# Minibinder substitutions against a Haemonchus SCP domain-containing protein

The target was an SCP domain-containing protein from Haemonchus, possibly a single domain of it.

Target sequence: MLFAFIALTFFQACIAAQGSERPLPKESKDTFETLNMLYSDNLAWSDEWAKKALQWLKKPELVQADMIINGTKSFPKDDAKLLWQKLLEIFESRFEESVDAIEQLPAGTIYGCNGITTELGKEDVISTVCLYKRP

Starting binder sequence: MSNRKLTKEEKKEARLPRLAEFYEILMKNLANRVEELGLTEEETEEIKDFIEGEKNLRLAKIL

A model of the two together, with the target as the first chain:
């Protein structure tokens, strides 16, 4: 009885948070590719790795990658910025911290990126990740 | 397999052209979005200022 009550309480909190989650639209691929091209000519987009990126955002222990760049930022729901602007803001410092590592990735490296928007009160929390796999 | 690390000067020379291309891509994308979404002049100018800000922040980190 006591364990069921505790589990139910955590389950209700998880359902409420998950009920407001949504994946980023497929058009975000263009933004992710533009960001990555700023740092390397050796990278090729993979739809498979974009799917792995979404899995990673939900359960990171289930996906292994050779390199990971992730970022999270909150925006007011009435923020006037377009999604691609918000993605650039999220990733600005994250990519700059990883510039040397990205530049060292060899030709034939594949990658994919994804994101989730989580509604939290009057704000949207956007969580993103790019995953890289060496050939 | 190359092991030579680039100097700071060599990194600048590689990164500056990519930043210029990044800026050009963003400006082209804005032009397309103005038509697609029917952005007002005020909305367009705000996005131009955003793109300039993104460019300037990255430029400062390169220089």
């Amino acid at each position: 009885m006591l364990f069921a009550f505790i589990a139910l309480t955590f389950f209700q909190a998880c359902i409420a948070a998950q009920g407001s989650e949504r994946p980023l639209p497929k058009e975000s691929k263009d933004t992710f590719e533009t960001l990555n091209m700023l740092y390397s000519d050796n990278l090729a987009w993979s739809d498979e790795w974009a799917k792995k990126a979404l899995q990673w955002l939900k359960k990171p222990e289930l996906v292994q990658a050779d390199m990971i760049i992730n970022g999270t930022k909150s925006f007011p729901k009435d923020d006037a910025k377009l999604l691609w602007q918000k993605l650039l803001e999220i990733f600005e410092s994250r990519f700059e911290e990883s510039v040397d590592a990205i530049e060292q990735l060899p030709a034939g490296t594949i990658y994919g990126c994804n994101g989730i928007t989580t509604e939290l009160g009057k704000e949207d929390v956007i969580s993103t990740v790019c995953l890289y796999k060496r050939p | 397999m190359s092991n030579r690390k680039l100097t700071k000067e060599e990194k600048k020379e590689a990164r500056l052209p990519r930043l210029a291309e990044f800026y050009e891509i963003l400006m082209k994308n804005l032009a397309n979005r103005v038509e697609e979404l029917g952005l007002t002049e005020e909305e367009t100018e705000e996005i131009k200022d955003f793109i300039e800000g993104e460019k300037n922040l990255r430029l400062a980190k390169i220089l």

Nothing here was measured in a lab: both the structures and the effects of the substitutions were computed predictions.

Step 1. E54F replaced a glutamate on the binder's second helix that sat close to the like-charged E92 of the target. The result was a large predicted gain over the start, and this variant became the working design. F54 lay against target L88 and E92. Binder R18 added a hydrogen bond to the backbone of target L38, and binder R58 reached target Y39 and E96, while binder R15 and L26 gave up some packing. The substitution probably helped both by removing a charge repulsion and by covering nonpolar surface with a ring.

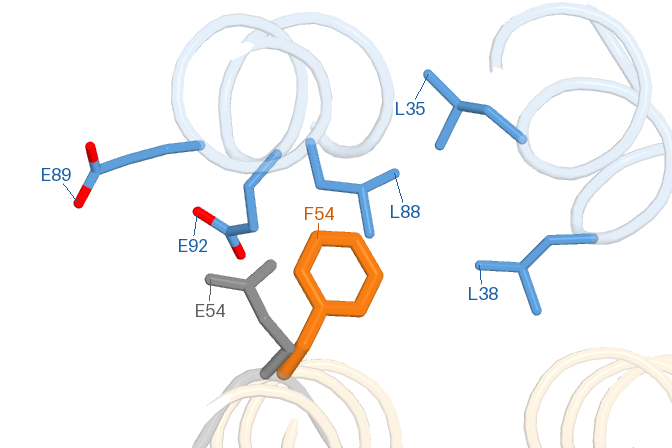
E54F, with the old side chain in gray, the new one in orange, and target L35, L38, L88, E89 and E92 in blue. Here and below, any dashes link polar atoms that lie close in one sampled model; a bond that most other predictions lack is treated as absent in the text.

Step 2. R18M changed an arginine on the binder's first helix that touched target L38, Y39 and S40, hydrogen-bonded to the L38 backbone and formed a salt bridge with target E103. The variant came out far behind the working design in the prediction and was dropped. It could not be placed reliably on the target, so its contacts were unknown. Methionine is long and flexible, but it cannot supply the charge or donate the hydrogen bond, which may explain the loss.

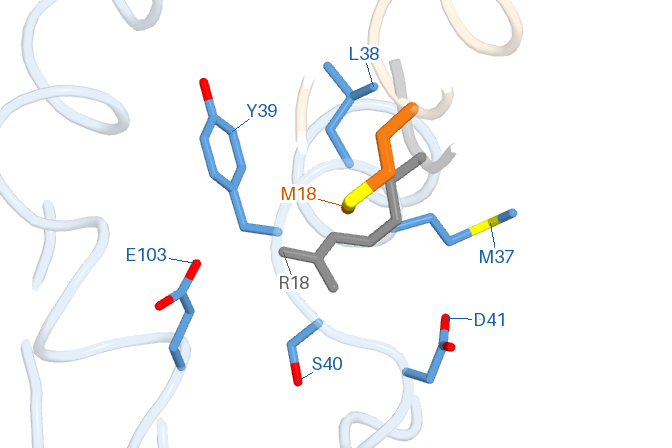
R18M beside target M37, L38, Y39, S40, D41 and E103.

Step 3. D49A removed a negative charge from the second helix, at a position with no consistent contact with the target. The prediction was essentially unchanged, and the working design kept D49. The alanine did not engage the target either, which suggested that this side chain mattered little to the interface.

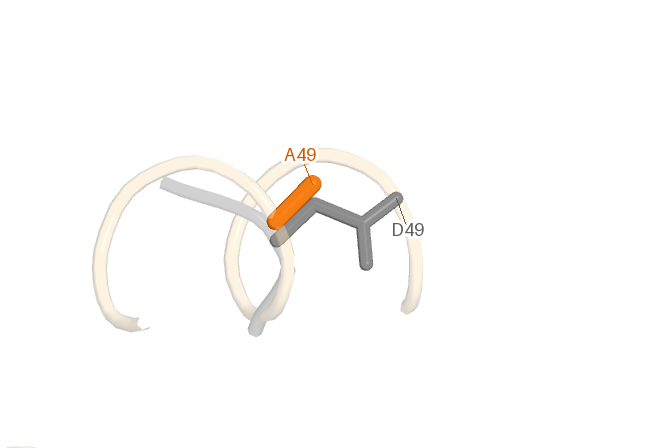
D49A, with no target residue near enough to be drawn.

Step 4. R15T put a short, branched side chain in place of a first-helix arginine that formed salt bridges with target D100 and E103. A large predicted loss followed, and R15 stayed. The modelled complex was too uncertain for contacts to be read. Threonine has neither the charge nor the reach to pair with those two acids, and that was the likely cause.

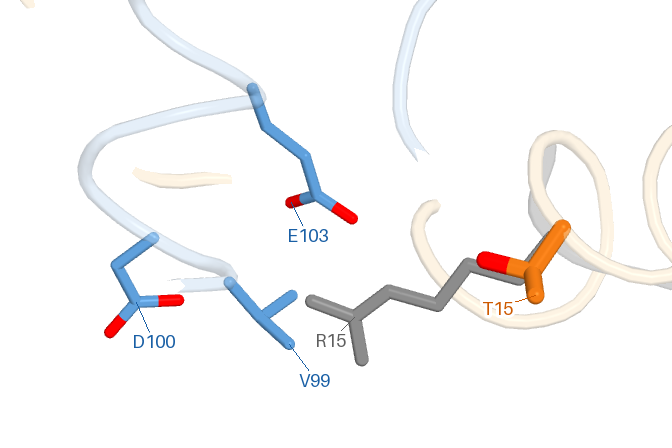
R15T near target V99, D100 and E103.

Step 5. R18K exchanged one positive side chain for another, where arginine had engaged target L38, Y39, S40 and E103. The variant came out behind in the prediction and was not kept. K18 still touched target L38 and S40 and formed a salt bridge with D41, but it lacked the backbone hydrogen bond, the Y39 contact and the bridge to E103. Binder R58 also lost contact with target L38. The loss was smaller than with methionine, suggesting that charge did part of the job and arginine's broad, hydrogen-bonding guanidinium group added to it.

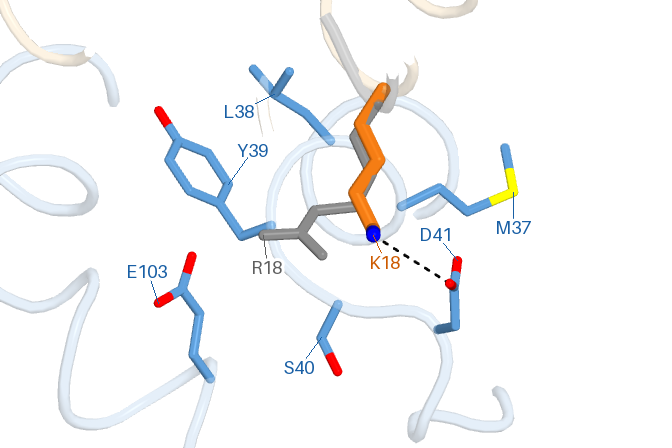
R18K with target residues M37 through D41 and E103.

Step 6. R15K made the same exchange at the arginine that bridged target D100 and E103. The predicted loss was large, leaving the working design as it was. K15 paired with E103 alone, and binder R18 lost its own bridge to that residue, although binder L26 gained a contact with target W84. Positive charge alone seemed insufficient at position 15, perhaps because lysine's single amino group could not span both acids.

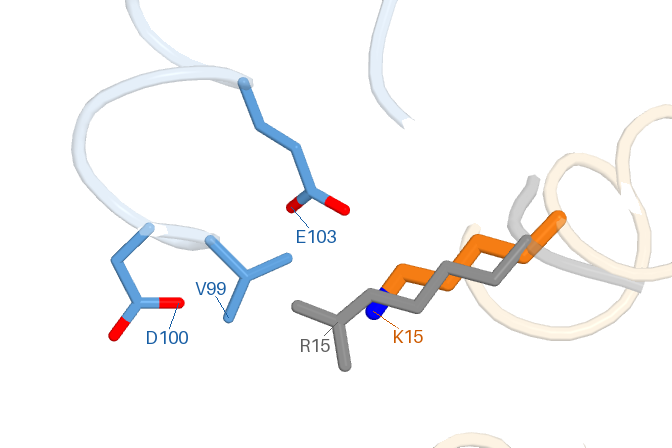
R15K alongside target V99, D100 and E103.

Step 7. R15Y/K61H altered both helices: binder R15 had paired with target D100 and E103, and binder K61 had rested against target E96. The pair fell far behind in the prediction and was set aside. No dependable arrangement of the complex emerged. Losing the R15 salt bridges would fit steps 4 and 6, but the effect of K61H could not be separated out.

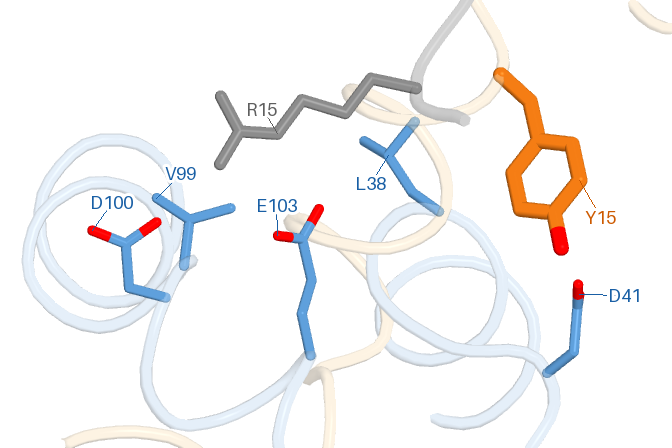
R15Y, with the variant laid onto the earlier design's pose, near target L38, D41, V99, D100 and E103.

Step 8. L37V/I47M changed two nonpolar binder residues. In the working design, L37 on the first helix had no persistent target contact, while I47 on the second lay against target W84. Together they gave a large predicted loss, and neither was kept. V37 made no lasting contact either, and M47 touched target L82 instead of W84. Target L38 also lost its hydrogen bond from binder R18 and its contact with binder R58. Poorer packing around W84 or a shift between the binder's helices could have been responsible, but neither substitution was tested alone.

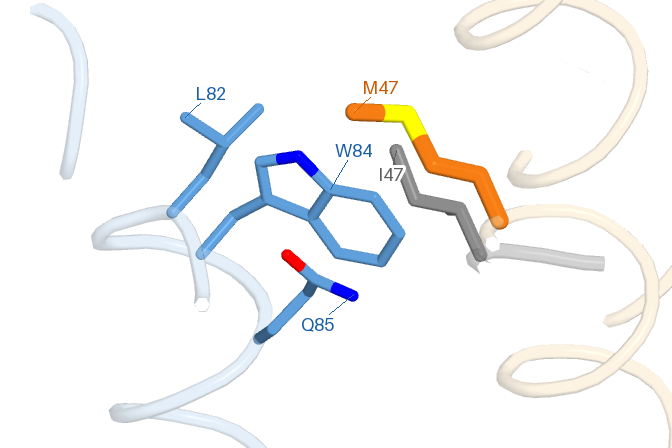
I47M next to target L82, W84 and Q85.

Step 9. L26E introduced an acid on the first helix, where leucine had only grazed target T34, W84 and L88. The prediction put the variant far behind, so L26 was retained. E26 contacted target T34 and binder R33 reached target W84, but the R18 hydrogen bond and R58 contact with target L38 disappeared. A charged group was probably costly to bury in this largely nonpolar patch, however light the leucine's contacts had been.

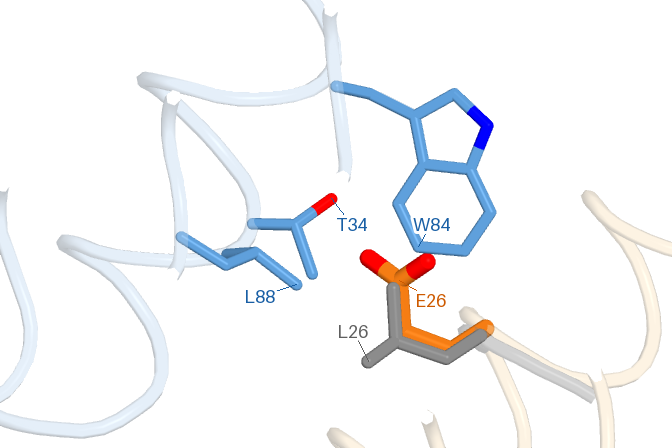
L26E facing target T34, W84 and L88.

Step 10. L19F enlarged a first-helix residue that sat against target L38. It brought a large predicted loss and was discarded. The binder's position on the target was uncertain, so there were no contacts to explain the result. One possibility was that the rigid ring did not fit a space that suited leucine.

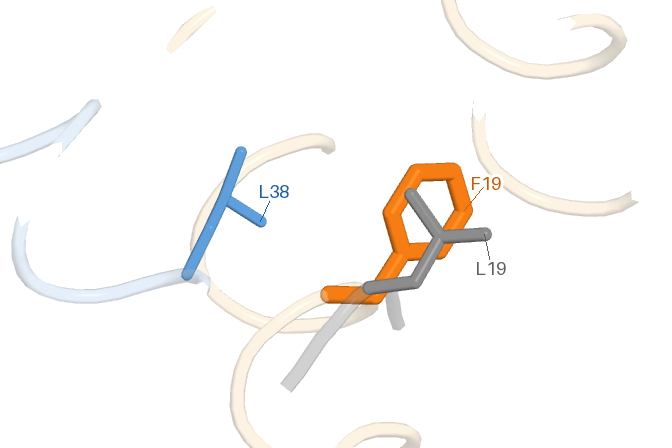
L19F beside target L38.

Step 11. R18A/F50L shortened two binder side chains. R18 had engaged target L38, Y39, S40 and E103, and F50, on the second helix, had covered target W84, Q85 and L88. This variant came out far behind in the prediction and was not carried forward. It had no trustworthy modelled placement. Removing R18 might have been enough, given steps 2 and 5, so the importance of F50 remained open.

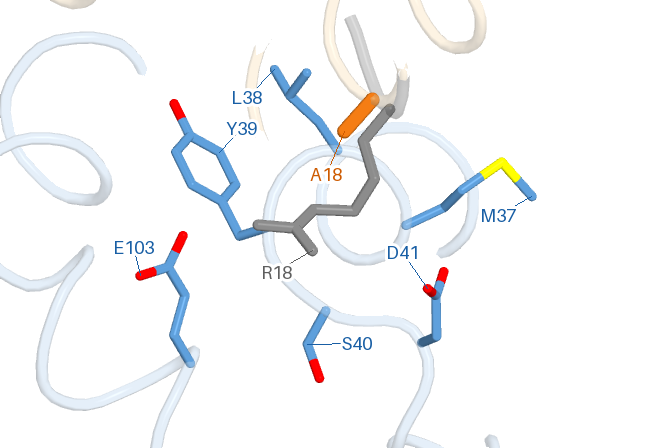
R18A, with the variant superimposed on the earlier design's pose, near target M37 through D41 and E103.

Step 12. R18V/L26V placed two valines in the first helix. They replaced the arginine that linked the target's L38 region to E103 and the leucine that lightly brushed target T34, W84 and L88. The outcome was a large predicted loss, and the working design stood. The complex could not be modelled with confidence. Loss of the arginine's polar contacts was a plausible cause, and valine's low preference for helices may have added to it, but the share of each substitution was unknown.

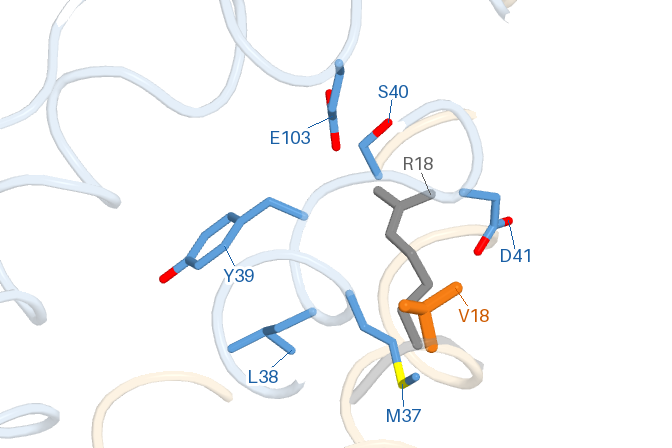
R18V, with the variant laid onto the earlier design's pose, beside target M37 through D41 and E103.

Step 13. L57R put a positive charge on the second helix, where leucine had made only glancing contact with target E92. The variant came out ahead in the prediction and became the working design, now carrying E54F/L57R. R57 lay along E92 and formed a salt bridge with it. Binder F50 also reached target K81, and binder F54 reached target L38. The gain likely came from giving the target's acid a partner of opposite charge.

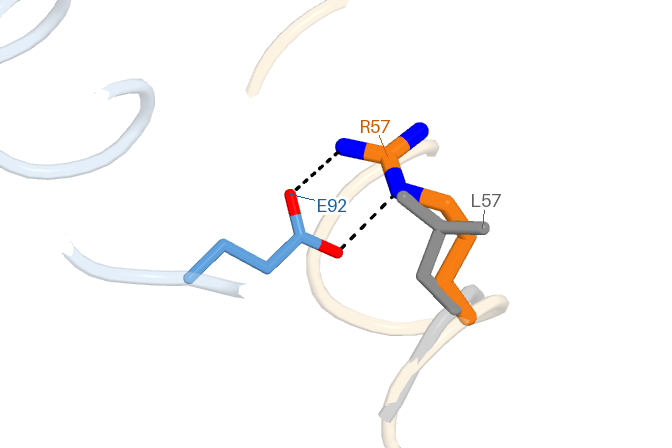
L57R next to target E92.

Step 14. K11G/F54Q replaced a first-helix lysine that formed a salt bridge with target D100, along with the second-helix phenylalanine that touched target L38, L88 and E92. The predicted loss against the updated working design was large, and both substitutions were dropped. The binder sat differently on the target: G11 made no regular contact, while Q54 hydrogen-bonded to target Y39 and touched Y39 and E96. The missing salt bridge, the missing ring and glycine's tendency to loosen helices could each have contributed.

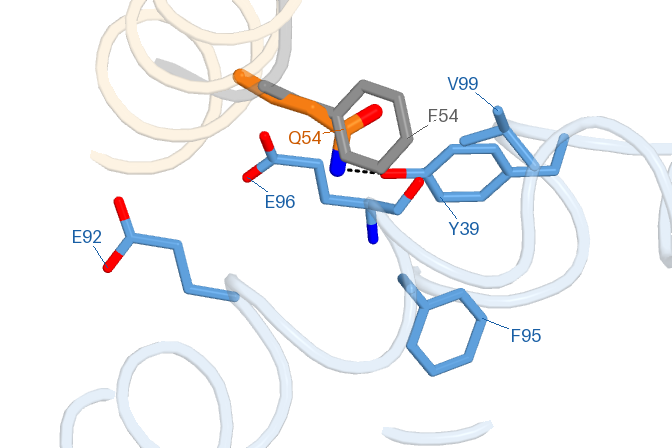
F54Q, with the old binder laid onto the new pose, near target Y39, E92, F95, E96 and V99.

Step 15. L26F set a larger nonpolar side chain where leucine had just reached target T34, W84 and L88. It finished far behind in the prediction, and the leucine stayed. F26 made fuller contact with all three residues, while binder R58 lost its contact with target Y39. These changes did not readily explain so large a loss. The ring may have crowded the interface, and together with step 9 this suggested that position 26 was sensitive to both size and polarity.

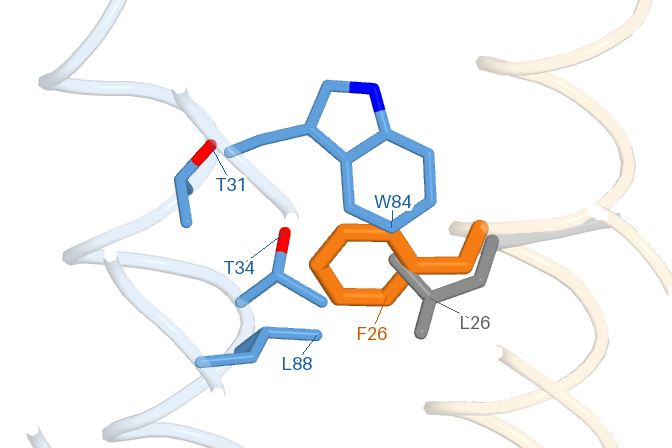
L26F among target T31, T34, W84 and L88.

Step 16. N29F/R33D changed two first-helix residues one turn apart, neither of which had stable contact with the target. The pair gave a predicted gain and was taken into the working design. F29 lay against target D30, T31 and W84, while D33 touched target L82 and hydrogen-bonded to W84. Binder L26 settled against target W84 and L88, and binder I47 reached target L82. The packing contacts added in step 13 receded, but the R57 salt bridge remained. Enclosing W84 more fully was a likely reason for the gain, though neither substitution could be credited alone.

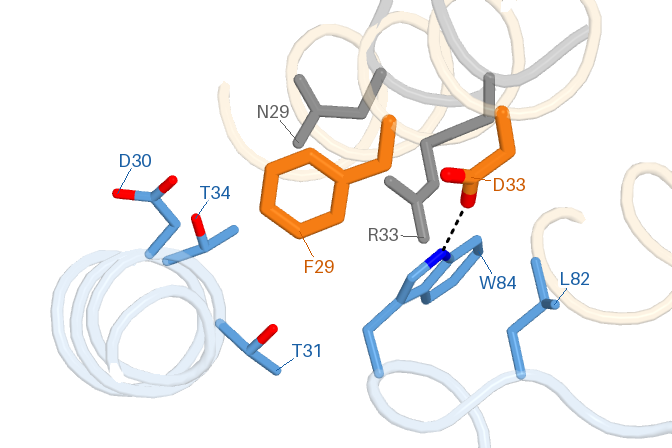
N29F/R33D with target D30, T31, T34, L82 and W84.

The best design overall carried N29F/R33D/E54F/L57R. It came out far ahead of the start in the prediction, and its interface was modelled with confidence.

Final binder sequence: MSNRKLTKEEKKEARLPRLAEFYEILMKFLANDVEELGLTEEETEEIKDFIEGFKNRRLAKIL

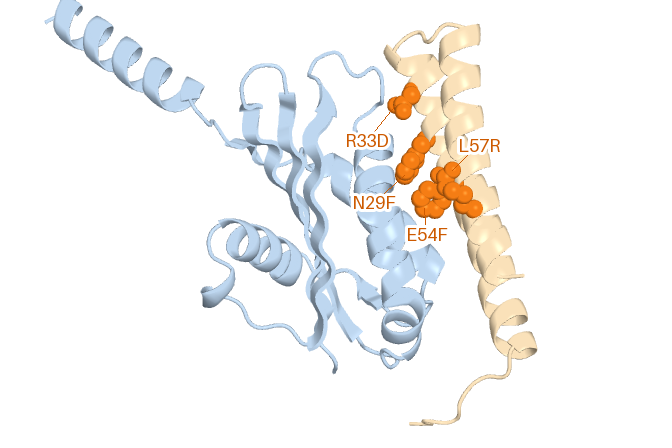
The whole final complex, with the target in pale blue, the binder in pale orange and the side chains that differ from the start as orange spheres.

The predictions favored a binder that met this target's acids with positive side chains, especially arginine. Binder R15 bridged target D100 and E103, with binder K11 also pairing with D100. Binder R18 reached target D41 and E103 and the backbone of L38 and Y39. Lysine was not an adequate replacement at either 15 or 18. On the second helix, binder R57 and R58 paired with target E92 and E96, respectively.

Across the target's T34, L38, W84 and L88, the predictions favored nonpolar side chains of the appropriate size: leucine at binder positions 19 and 26, and phenylalanine at 54. Binder F22, I25, I47, F50 and I51 completed this surface, although none was tested alone. Around target W84, a ring at binder position 29 and a hydrogen-bond acceptor at 33 were favored as a pair. The predictions argued against replacing R15 or R18, placing an acid at 26 or 54, and enlarging 19 or 26 to phenylalanine, even where the larger side chain appeared to add contact.